Sequence changes in a nanobody against a NIPSNAP domain-containing protein: residue-level notes

The target is a NIPSNAP domain-containing protein from Actinomycetes.

Target sequence: MRTYELRAYTLSSREAFDSYRTVHYPRHPTGFAHHGVGLHGLWTAQDGSLVLYALVSYAEGEDPEKVAERFMRSAEFQADMAGFDPSTIVDVTTTRFKPSAGSPLL

Starting nanobody, numbered sequentially along the chain: QVQLQESGGGLVQPGGSLRLSCAASGRTSNAKSVSWFRQAPGKEREFVAVAFTAGYFTFYADSVQGRFTVSRDDAKNTVYLQMNSLKPEDTAVYYCAINILETPTDPERYWGQGTQVTVSS

Folding the sequences together gives this model.
Amino acid sequence: MRTYELRAYTLSSREAFDSYRTVHYPRHPTGFAHHGVGLHGLWTAQDGSLVLYALVSYAEGEDPEKVAERFMRSAEFQADMAGFDPSTIVDVTTTRFKPSAGSPLL
Amino acid sequence: QVQLQESGGGLVQPGGSLRLSCAASGRTSNAKSVSWFRQAPGKEREFVAVAFTAGYFTFYADSVQGRFTVSRDDAKNTVYLQMNSLKPEDTAVYYCAINILETPTDPERYWGQGTQVTVSS
């Protein structure tokens, strides 16, 4: 079974939020696949807050922190983030899950 | 209420390595990220790297990618910048900065006083 992780990114402005959400994050799936990471959804908050939620998964037996570090040091990640000002990310949080019996995501 | 102390700067030859330290004291429990910036004479301060305390998010400026690495020692409340394969263009005063959220809508950034890195033959 894969490990699942809900990531929440808080941005400092509408401009940064729209850029991260519509330009930079959607570039990740190609590099994700090369590193065994699955992208299962991107969502915005219903209350209009500047938070991007992403549900990702990691291959069975992988340490999510080590995989994420490897990807973030890769040329693929650097290309994905080209032109983005990282100082506009003001918070990043994670919640990690294991699939339960009957889950459609295993 | 937060104090930052950089150390580890110095003179080094091209191709050499240095490790900078940023020790934080005071009210750091709300720290969300630690960043490194640098400023060369006559230039504006530029972003070098950032690491978030949660979410395992790190990011490096294109000019240092693959050469510099940020790491943490939470027991010492210290963040490090490992700088390898140094070039003359890396010569600058290096600053660490901590982003703290006092409230959800009121982020604060605190700066250290800087440490000089000089790369020359």

Nothing here was measured: the structures are computed models, and the effect of each sequence change is inferred from how a structure prediction model scores the interface.

The first step makes two mutations in the second binding loop (CDR2) of the starting nanobody. Here is the call for Tyr56Pro with Phe59Ala: binding is predicted to be down, by a wide margin. In the starting design, binder Tyr56 hydrogen-bonds to target Glu5 and Arg96 and lies against Glu5, Glu65 and Thr94, while binder Phe59 sits on target Phe77, Met81 and Pro86. With both changed, the model no longer places the binder with any confidence. A likely reason is that two aromatic side chains are lost at once, though the pair cannot show which loss matters more. The starting nanobody remains the working design.

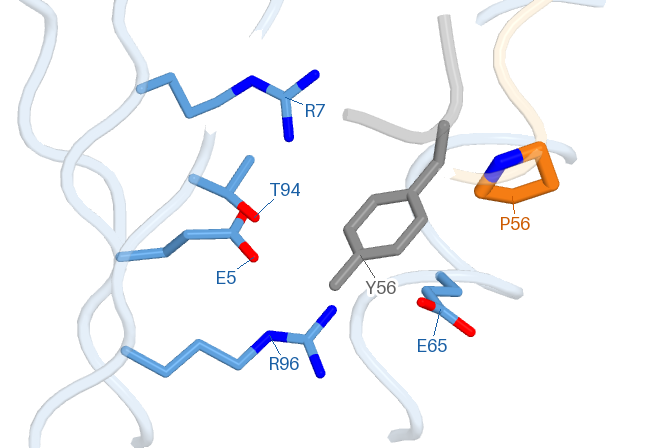
Close-up of Tyr56Pro, with the old side chain in gray, the new one in orange and target residues Glu5, Arg7, Glu65, Thr94 and Arg96 in blue. Here and below, any dashes link polar atoms that lie close in one sampled model; some don't hold up in repeat predictions, and the text doesn't count them.

What the Tyr56His, Phe59Val variant is predicted to do to binding, relative to the working design, is essentially nothing. His56 has no steady contact with the target, and Val59 keeps Phe77 and Pro86 but not Met81. The modelled pose shifts. Binder Lys32 loses its salt bridge with target Asp91, the backbone of Gly55 lets go of Arg7, and Phe57 leaves Phe77. In return, the Ser33 side chain bonds to the backbone of target Val90, and Phe37 and Phe47 reach Ser87. These gains may offset the losses. Neither mutation is carried forward.

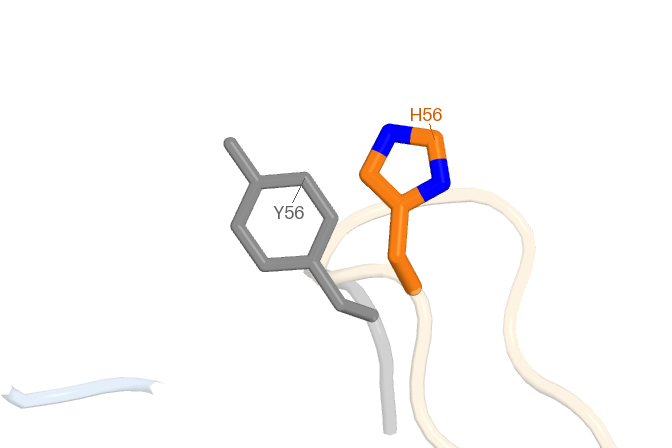
Close-up of Tyr56His, with the old binder laid onto the new pose and no target residue near enough to be drawn.

Variant Tyr56Trp, scored against the target: a predicted loss in affinity. Trp56 still rests on Glu65 but gives up both hydrogen bonds and the contacts with Glu5 and Thr94. Nearby, Phe57 loses Ile89, and the backbone of Tyr60 loses its bond to Gln78. The larger Trp side chain probably fits this spot less well than Tyr. Tyr56 stays in the working design.

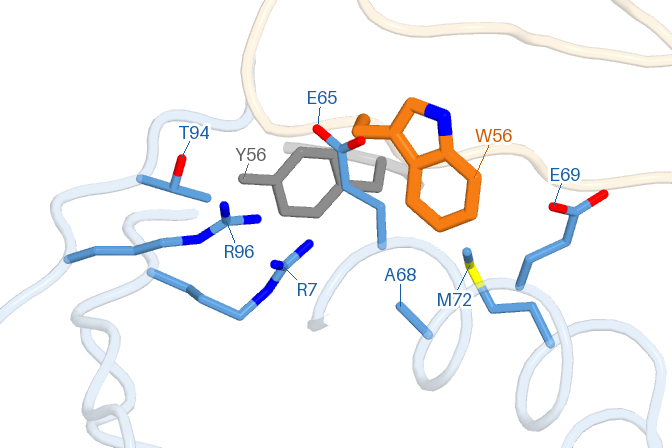
Close-up of Tyr56Trp, with target residues including Arg7, Glu65, Ala68, Glu69 and Met72.

The next step pairs a mutation in the first binding loop (CDR1) with one in CDR2. Here is the call for Lys32Leu with Phe59His: binding is predicted to be sharply down. Lys32 had both packed against target Asp91 and formed a salt bridge with it, and Phe59 had covered Phe77, Met81 and Pro86. No reliable placement comes out of the model for the double mutant. His is smaller and more polar than Phe, a plausible mismatch for that greasy patch, but the loss of Lys32 is not separated from it. Both mutations are dropped.

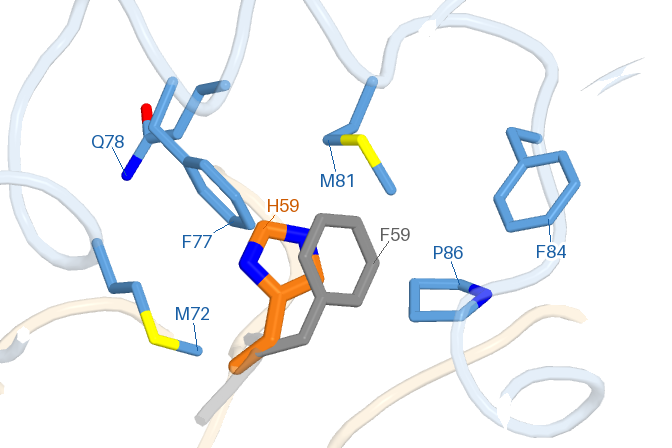
Close-up of Phe59His, with target residues including Met72, Phe77, Gln78, Met81 and Pro86.

What the Phe52Leu, Phe59Leu variant is predicted to do to binding, relative to the working design, is reduce it. Both positions are in CDR2. Leu52 keeps target Val90, Asp91 and Val92 but loses Ile89; Leu59 keeps Phe77 and Pro86 and trades Met81 for Met72. Elsewhere, Phe37 and Phe47 gain Ser87 and Val50 gains Pro86, while the Lys32 salt bridge, the Tyr56 bond to Arg96 and the Phe57 contact with Phe77 disappear. Leu is greasy but not aromatic, and that may be part of the cost. The two Phe residues stay.

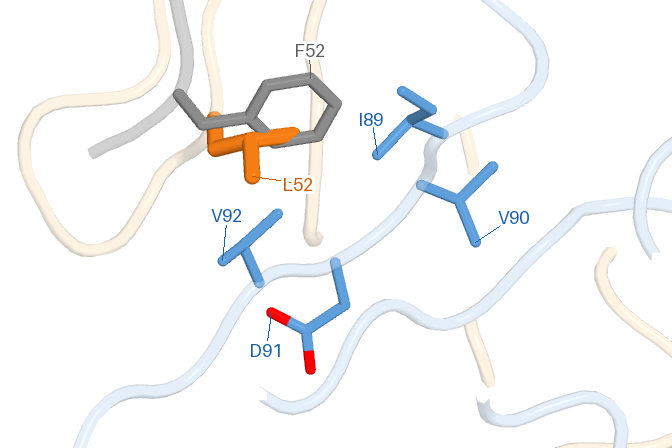
Close-up of Phe52Leu, with target residues Ile89, Val90, Asp91 and Val92.

Variant Lys32Leu, Arg109Ser, scored against the target: a large predicted loss in affinity. Arg109, in the third binding loop (CDR3), only grazes target Ser87 in the working design, whereas Lys32 is paired with Asp91. The model cannot settle on an interface for this variant. Leu carries no charge to set against Asp91, which is a reasonable inference for the drop, although Arg109 changed too. The working design is unchanged.

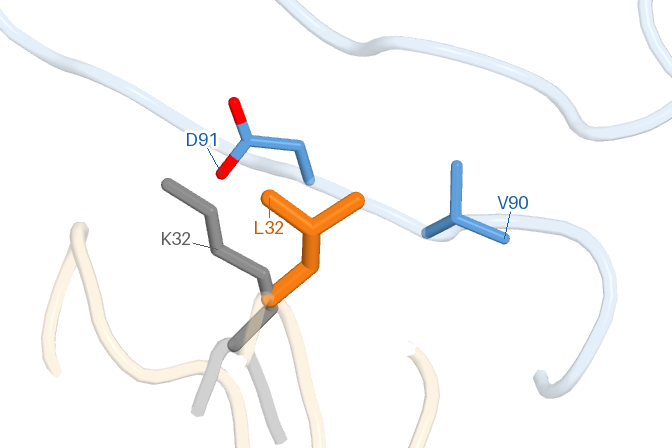
Close-up of Lys32Leu, with target residues Val90 and Asp91.

Here is the call for Phe52Val with Phe57Lys: binding is predicted to be far down. Phe52 had lain along Ile89, Val90, Asp91 and Val92, and Phe57 had been surrounded by Tyr9, Met72, Phe77, Ile89 and Val92 of the target. With both replaced, no dependable pose remains. A charged Lys is probably a poor substitute for Phe among mostly greasy neighbors, but the share due to Val52 is unknown. Neither is kept.

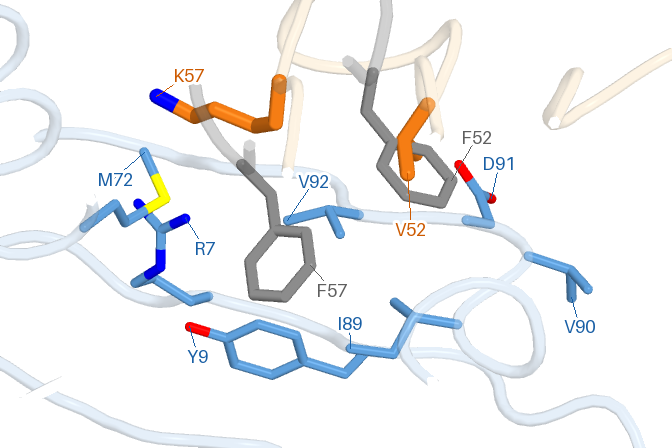
Close-up of Phe57Lys and Phe52Val, with target residues including Arg7, Tyr9, Met72, Ile89 and Val92.

What the Phe57Arg, Phe59Leu variant is predicted to do to binding, relative to the working design, is reduce it greatly. The contacts of Phe57 and Phe59 with the target can no longer be assigned, because the modelled placement is not trustworthy. Arg, like Lys, would bring positive charge into the greasy surroundings of position 57, a likely problem; what Leu59 adds is not isolated. Both Phe residues are retained.

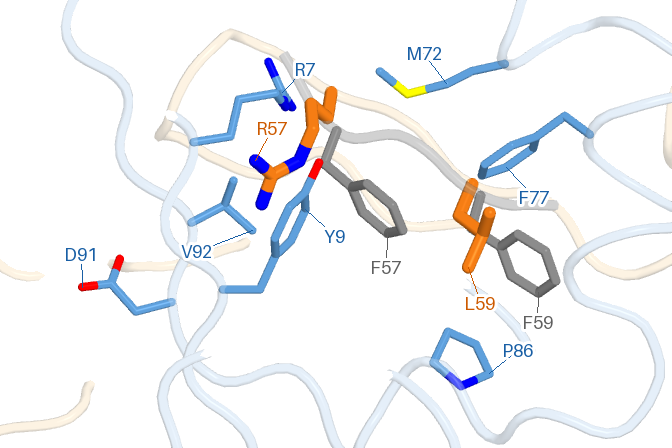
Close-up of Phe57Arg and Phe59Leu, with the variant laid onto the earlier design's pose and target residues including Arg7, Tyr9, Met72, Phe77 and Pro86.

Variant Lys32His, scored against the target: a large predicted loss in affinity. This mutation stands alone, so the result belongs to position 32. The Lys contact and salt bridge with target Asp91 give way to a model without a credible interface. His is mostly uncharged at neutral pH, so it probably answers the negative charge of Asp91 less well. Lys32 stays.

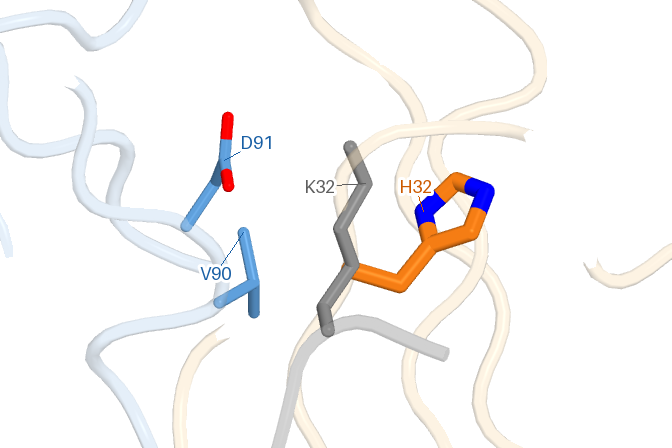
Close-up of Lys32His, with target residues Val90 and Asp91.

Here is the call for Lys32Asp with Phe57Ile: binding is predicted to be down, again by a large amount. The model offers no convincing pose, so the old contacts of Lys32 with Asp91, and of Phe57 with its greasy neighbors, have no clear replacement. Asp32 would set a negative charge where Lys had faced target Asp91, and repulsion is the likely trouble. The effect of Ile57 cannot be read separately. The working design is still the starting nanobody.

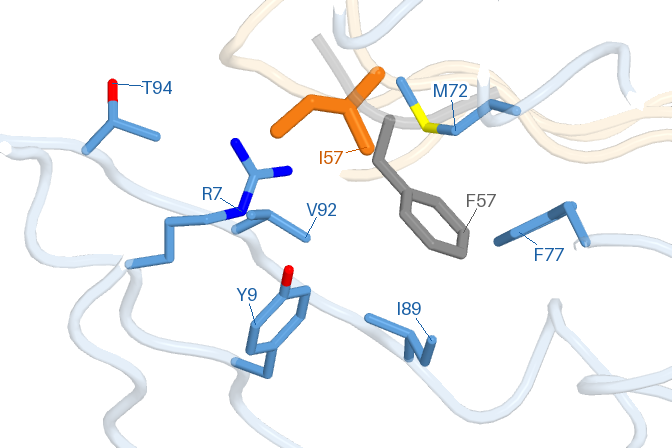
Close-up of Phe57Ile, with target residues including Arg7, Tyr9, Met72, Phe77 and Val92.

What the Tyr56Phe variant is predicted to do to binding, relative to the working design, is essentially nothing. Removing the hydroxyl ends the hydrogen bonds to target Glu5 and Arg96, and Phe56 packs only on Glu65. The aromatic ring, which Phe shares with Tyr, may therefore matter more here than those bonds. With no gain predicted, Tyr56 is kept.

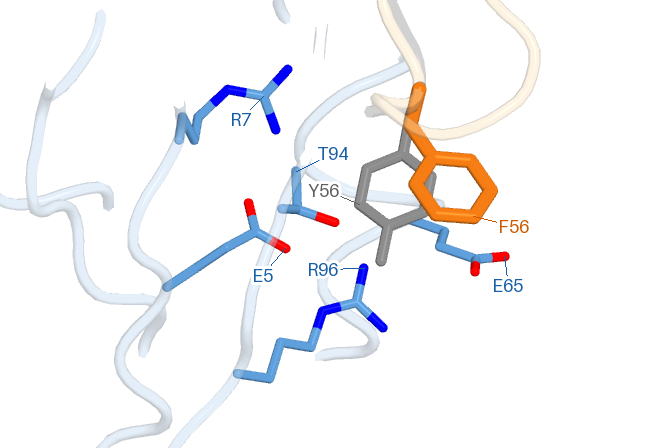
Close-up of Tyr56Phe, with target residues Glu5, Arg7, Glu65, Thr94 and Arg96.

Variant Ala54Ser, scored against the target: a large predicted gain in affinity. Ala54, in CDR2, had only brushed target Val92; the Ser54 side chain hydrogen-bonds to the backbone of Val92. Ser33 also bonds to the backbone of Val90, and Phe37 and Phe47 touch Ser87. Lost are the Lys32 salt bridge, the Gly55 backbone bond to Arg7 and the Tyr56 bond to Arg96. The small polar Ser probably helps by supplying a bond that Ala cannot make. Ser54 is carried forward in the new working design.

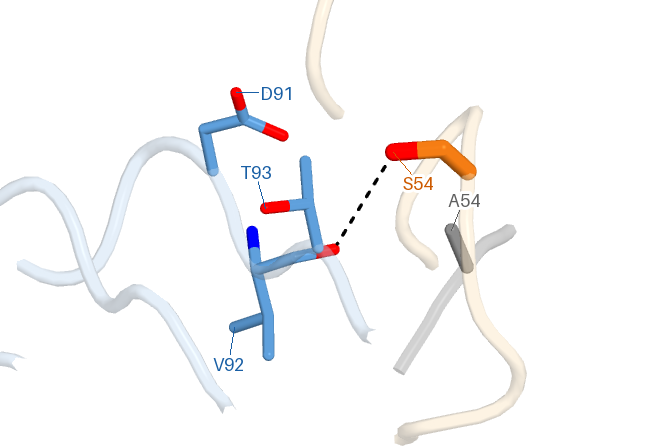
Close-up of Ala54Ser, with target residues Asp91, Val92 and Thr93.

Here is the call for Tyr56Met with Phe59Pro: binding is predicted to be far down. In the current working design, Tyr56 bonds to target Glu5 and Tyr58 and packs on Glu5, Glu65 and Ala68; Met56 keeps only Glu65. Phe59 had touched Met72, Phe77, Pro86 and Ile89, and Pro59 keeps only Pro86. Phe57 gains Phe77 but loses Arg7 and Thr94, and Gln65 loses Arg73. Losing two aromatic side chains together is a plausible cause, with the shares unresolved. Both mutations are discarded.

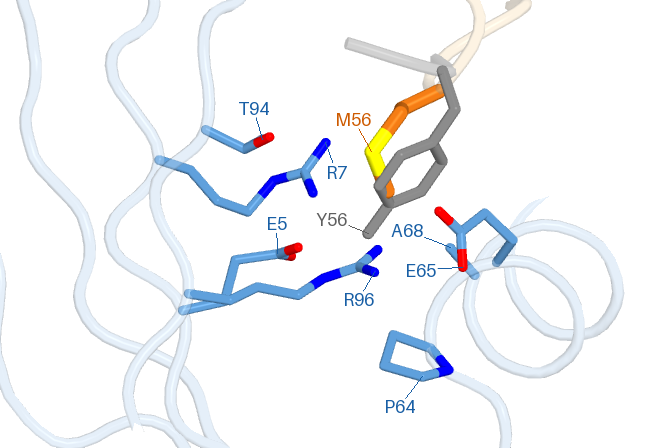
Close-up of Tyr56Met, with target residues including Glu5, Arg7, Glu65, Ala68 and Thr94.

What the Gly55Ser, Thr105Asn variant is predicted to do to binding, relative to the working design, is improve it. Gly55, in CDR2, had made only fleeting contact with target Val92 and Thr94; the Ser55 side chain bonds to the backbone of Val92 and packs on that residue. Thr105, in CDR3, had skimmed Gly48 and Ser49; Asn105 packs on Ser49 and Leu50 and bonds to the backbone of Leu50. Leu101 loses Thr10. The added polar groups probably help, but the two contributions are not separated. Both mutations join Ser54 in the working design.

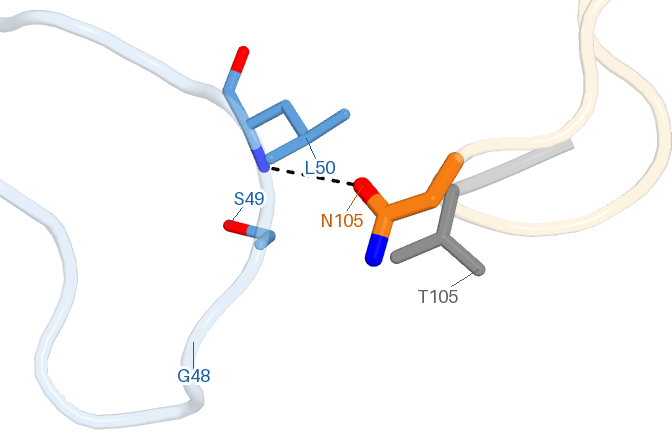
Close-up of Thr105Asn, with target residues Gly48, Ser49 and Leu50.

Variant Tyr56Gly, Phe57Ile, scored against the target: a predicted loss in affinity. Gly56 has no side chain and no steady contact. Ile57 holds only Val92, where Phe57 had also met Arg7, Tyr9, Met72 and Thr94, and Ser55 no longer packs on Val92. Less side-chain surface at two neighboring positions is the likely reason, without a verdict on either alone. Tyr56 and Phe57 are restored.

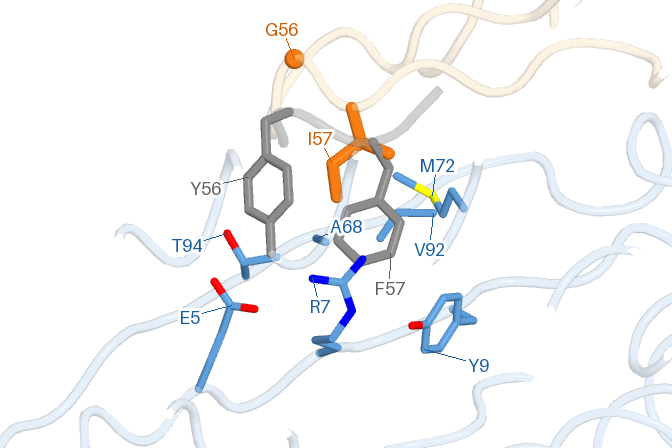
Close-up of Phe57Ile and Tyr56Gly, with target residues including Glu5, Arg7, Tyr9, Met72 and Val92.

Here is the call for Thr53Val with Glu102Leu: binding is predicted to be flat. Thr53 is in CDR2 and Glu102 in CDR3, and neither has a steady contact with the target before or after the change. That absence fits the lack of effect. The working design keeps Thr53 and Glu102.

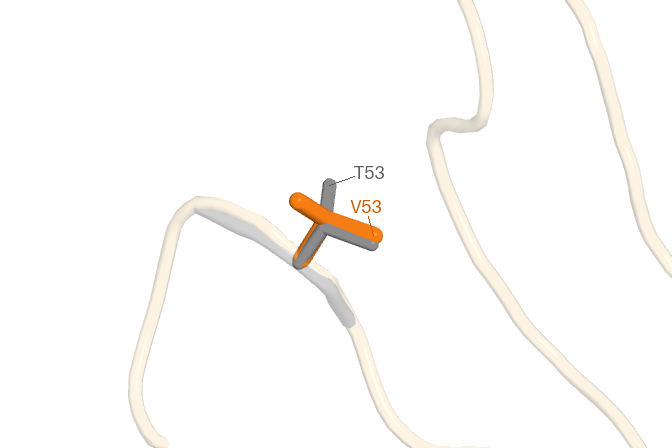
Close-up of Thr53Val, with no target residue near enough to be drawn.

What the Pro107Leu, Arg109Ser variant is predicted to do to binding, relative to the working design, is essentially nothing. Both positions are in CDR3. Leu107 keeps the contacts of Pro107 with target Ser12 and Val90. Ser109 loses the bond that the Arg109 side chain made to the backbone of Ser87, and Asn105 loses Ser49 and its bond to the backbone of Leu50. The contacts alone do not explain why such losses cost nothing. Neither mutation is adopted.

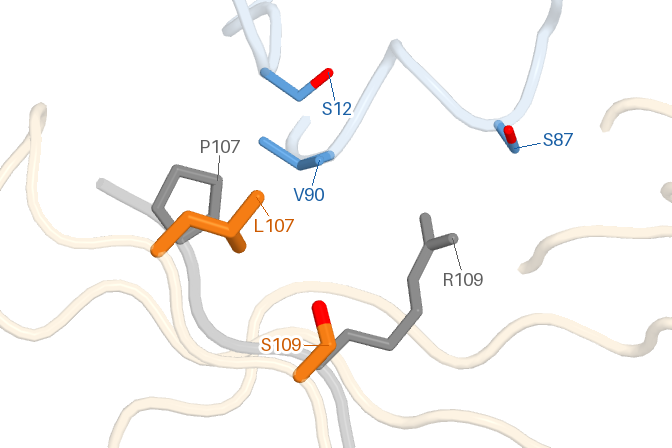
Close-up of Pro107Leu and Arg109Ser, with target residues Ser12, Ser87 and Val90.

Variant Tyr56Asp, scored against the target: a large predicted loss in affinity. Asp56 loses the Tyr bonds to Glu5 and Tyr58 and places a negative charge close to target Glu65. Ser55 stops packing on Val92, and Phe57 loses Tyr9 and Thr94. Repulsion between like charges is the probable cause. Tyr56 remains.

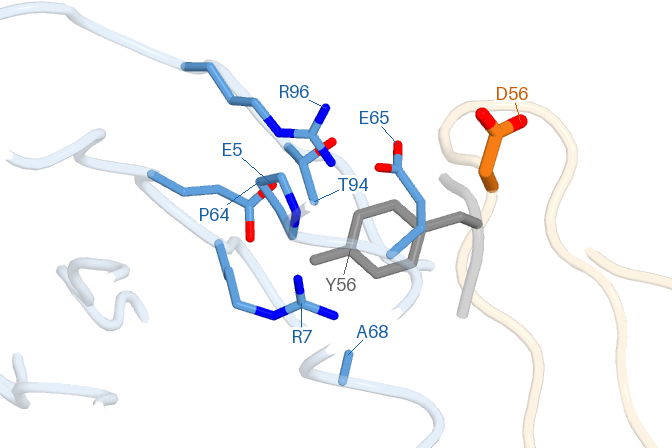
Close-up of Tyr56Asp, with target residues including Glu5, Arg7, Glu65, Ala68 and Thr94.

Here is the call for Ser55Trp: binding is predicted to be down. Trp55 gives up the bond to the backbone of Val92 and the packing there, and merely skirts target Glu65 and Glu69. Tyr56 loses its packing on Glu5 and its bond to Tyr58, although Leu101 regains Thr10. Trp is probably too bulky for a place that suits Ser. Ser55 is kept.

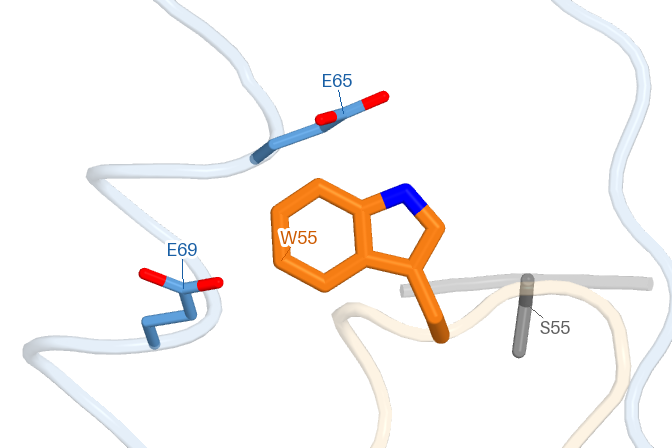
Close-up of Ser55Trp, with the old binder laid onto the new pose and target residues Glu65 and Glu69.

The best design overall is therefore the starting nanobody with Ala54Ser, Gly55Ser and Thr105Asn, and its predicted binding is far stronger than that of the start.

Final nanobody: QVQLQESGGGLVQPGGSLRLSCAASGRTSNAKSVSWFRQAPGKEREFVAVAFTSSYFTFYADSVQGRFTVSRDDAKNTVYLQMNSLKPEDTAVYYCAINILETPNDPERYWGQGTQVTVSS

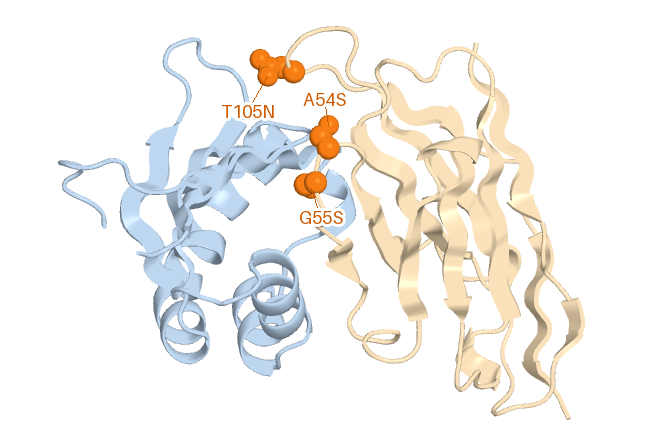
The whole final complex, with the target in pale blue, the binder in pale orange and the side chains that differ from the start as orange spheres.

Taken together, the predictions favor a binder that sets a greasy, aromatic CDR2 against this target and adds small polar side chains where the target backbone can be reached. Phe52, Phe57 and Phe59 carry much of the contact, with target residues such as Met72, Phe77, Ile89 and Val92. No replacement tried at these three positions is predicted to help, and Lys or Arg at 57 appears only in variants with large predicted losses. All of those changes came in pairs, however, so the cost of each is uncertain; Val59 was even tolerated alongside His56.

Position 56 favors an aromatic side chain of moderate size: Tyr and Phe are predicted to be equivalent, Trp is worse, and Asp, near target Glu65, is much worse. Position 32 favors Lys beside target Asp91. His alone is predicted to be very costly there, and Leu and Asp fared no better in pairs. The salt bridge itself seems dispensable, since the Ala54Ser model improves without it.

Ser at 54 has the clearest support, as a single mutation with a large predicted gain. Ser55 and Asn105 are favored as a pair, and Trp at 55 is best avoided. Positions 53 and 102, which lack steady contacts, and positions 107 and 109 look more permissive in the final background, at least for the paired changes tried.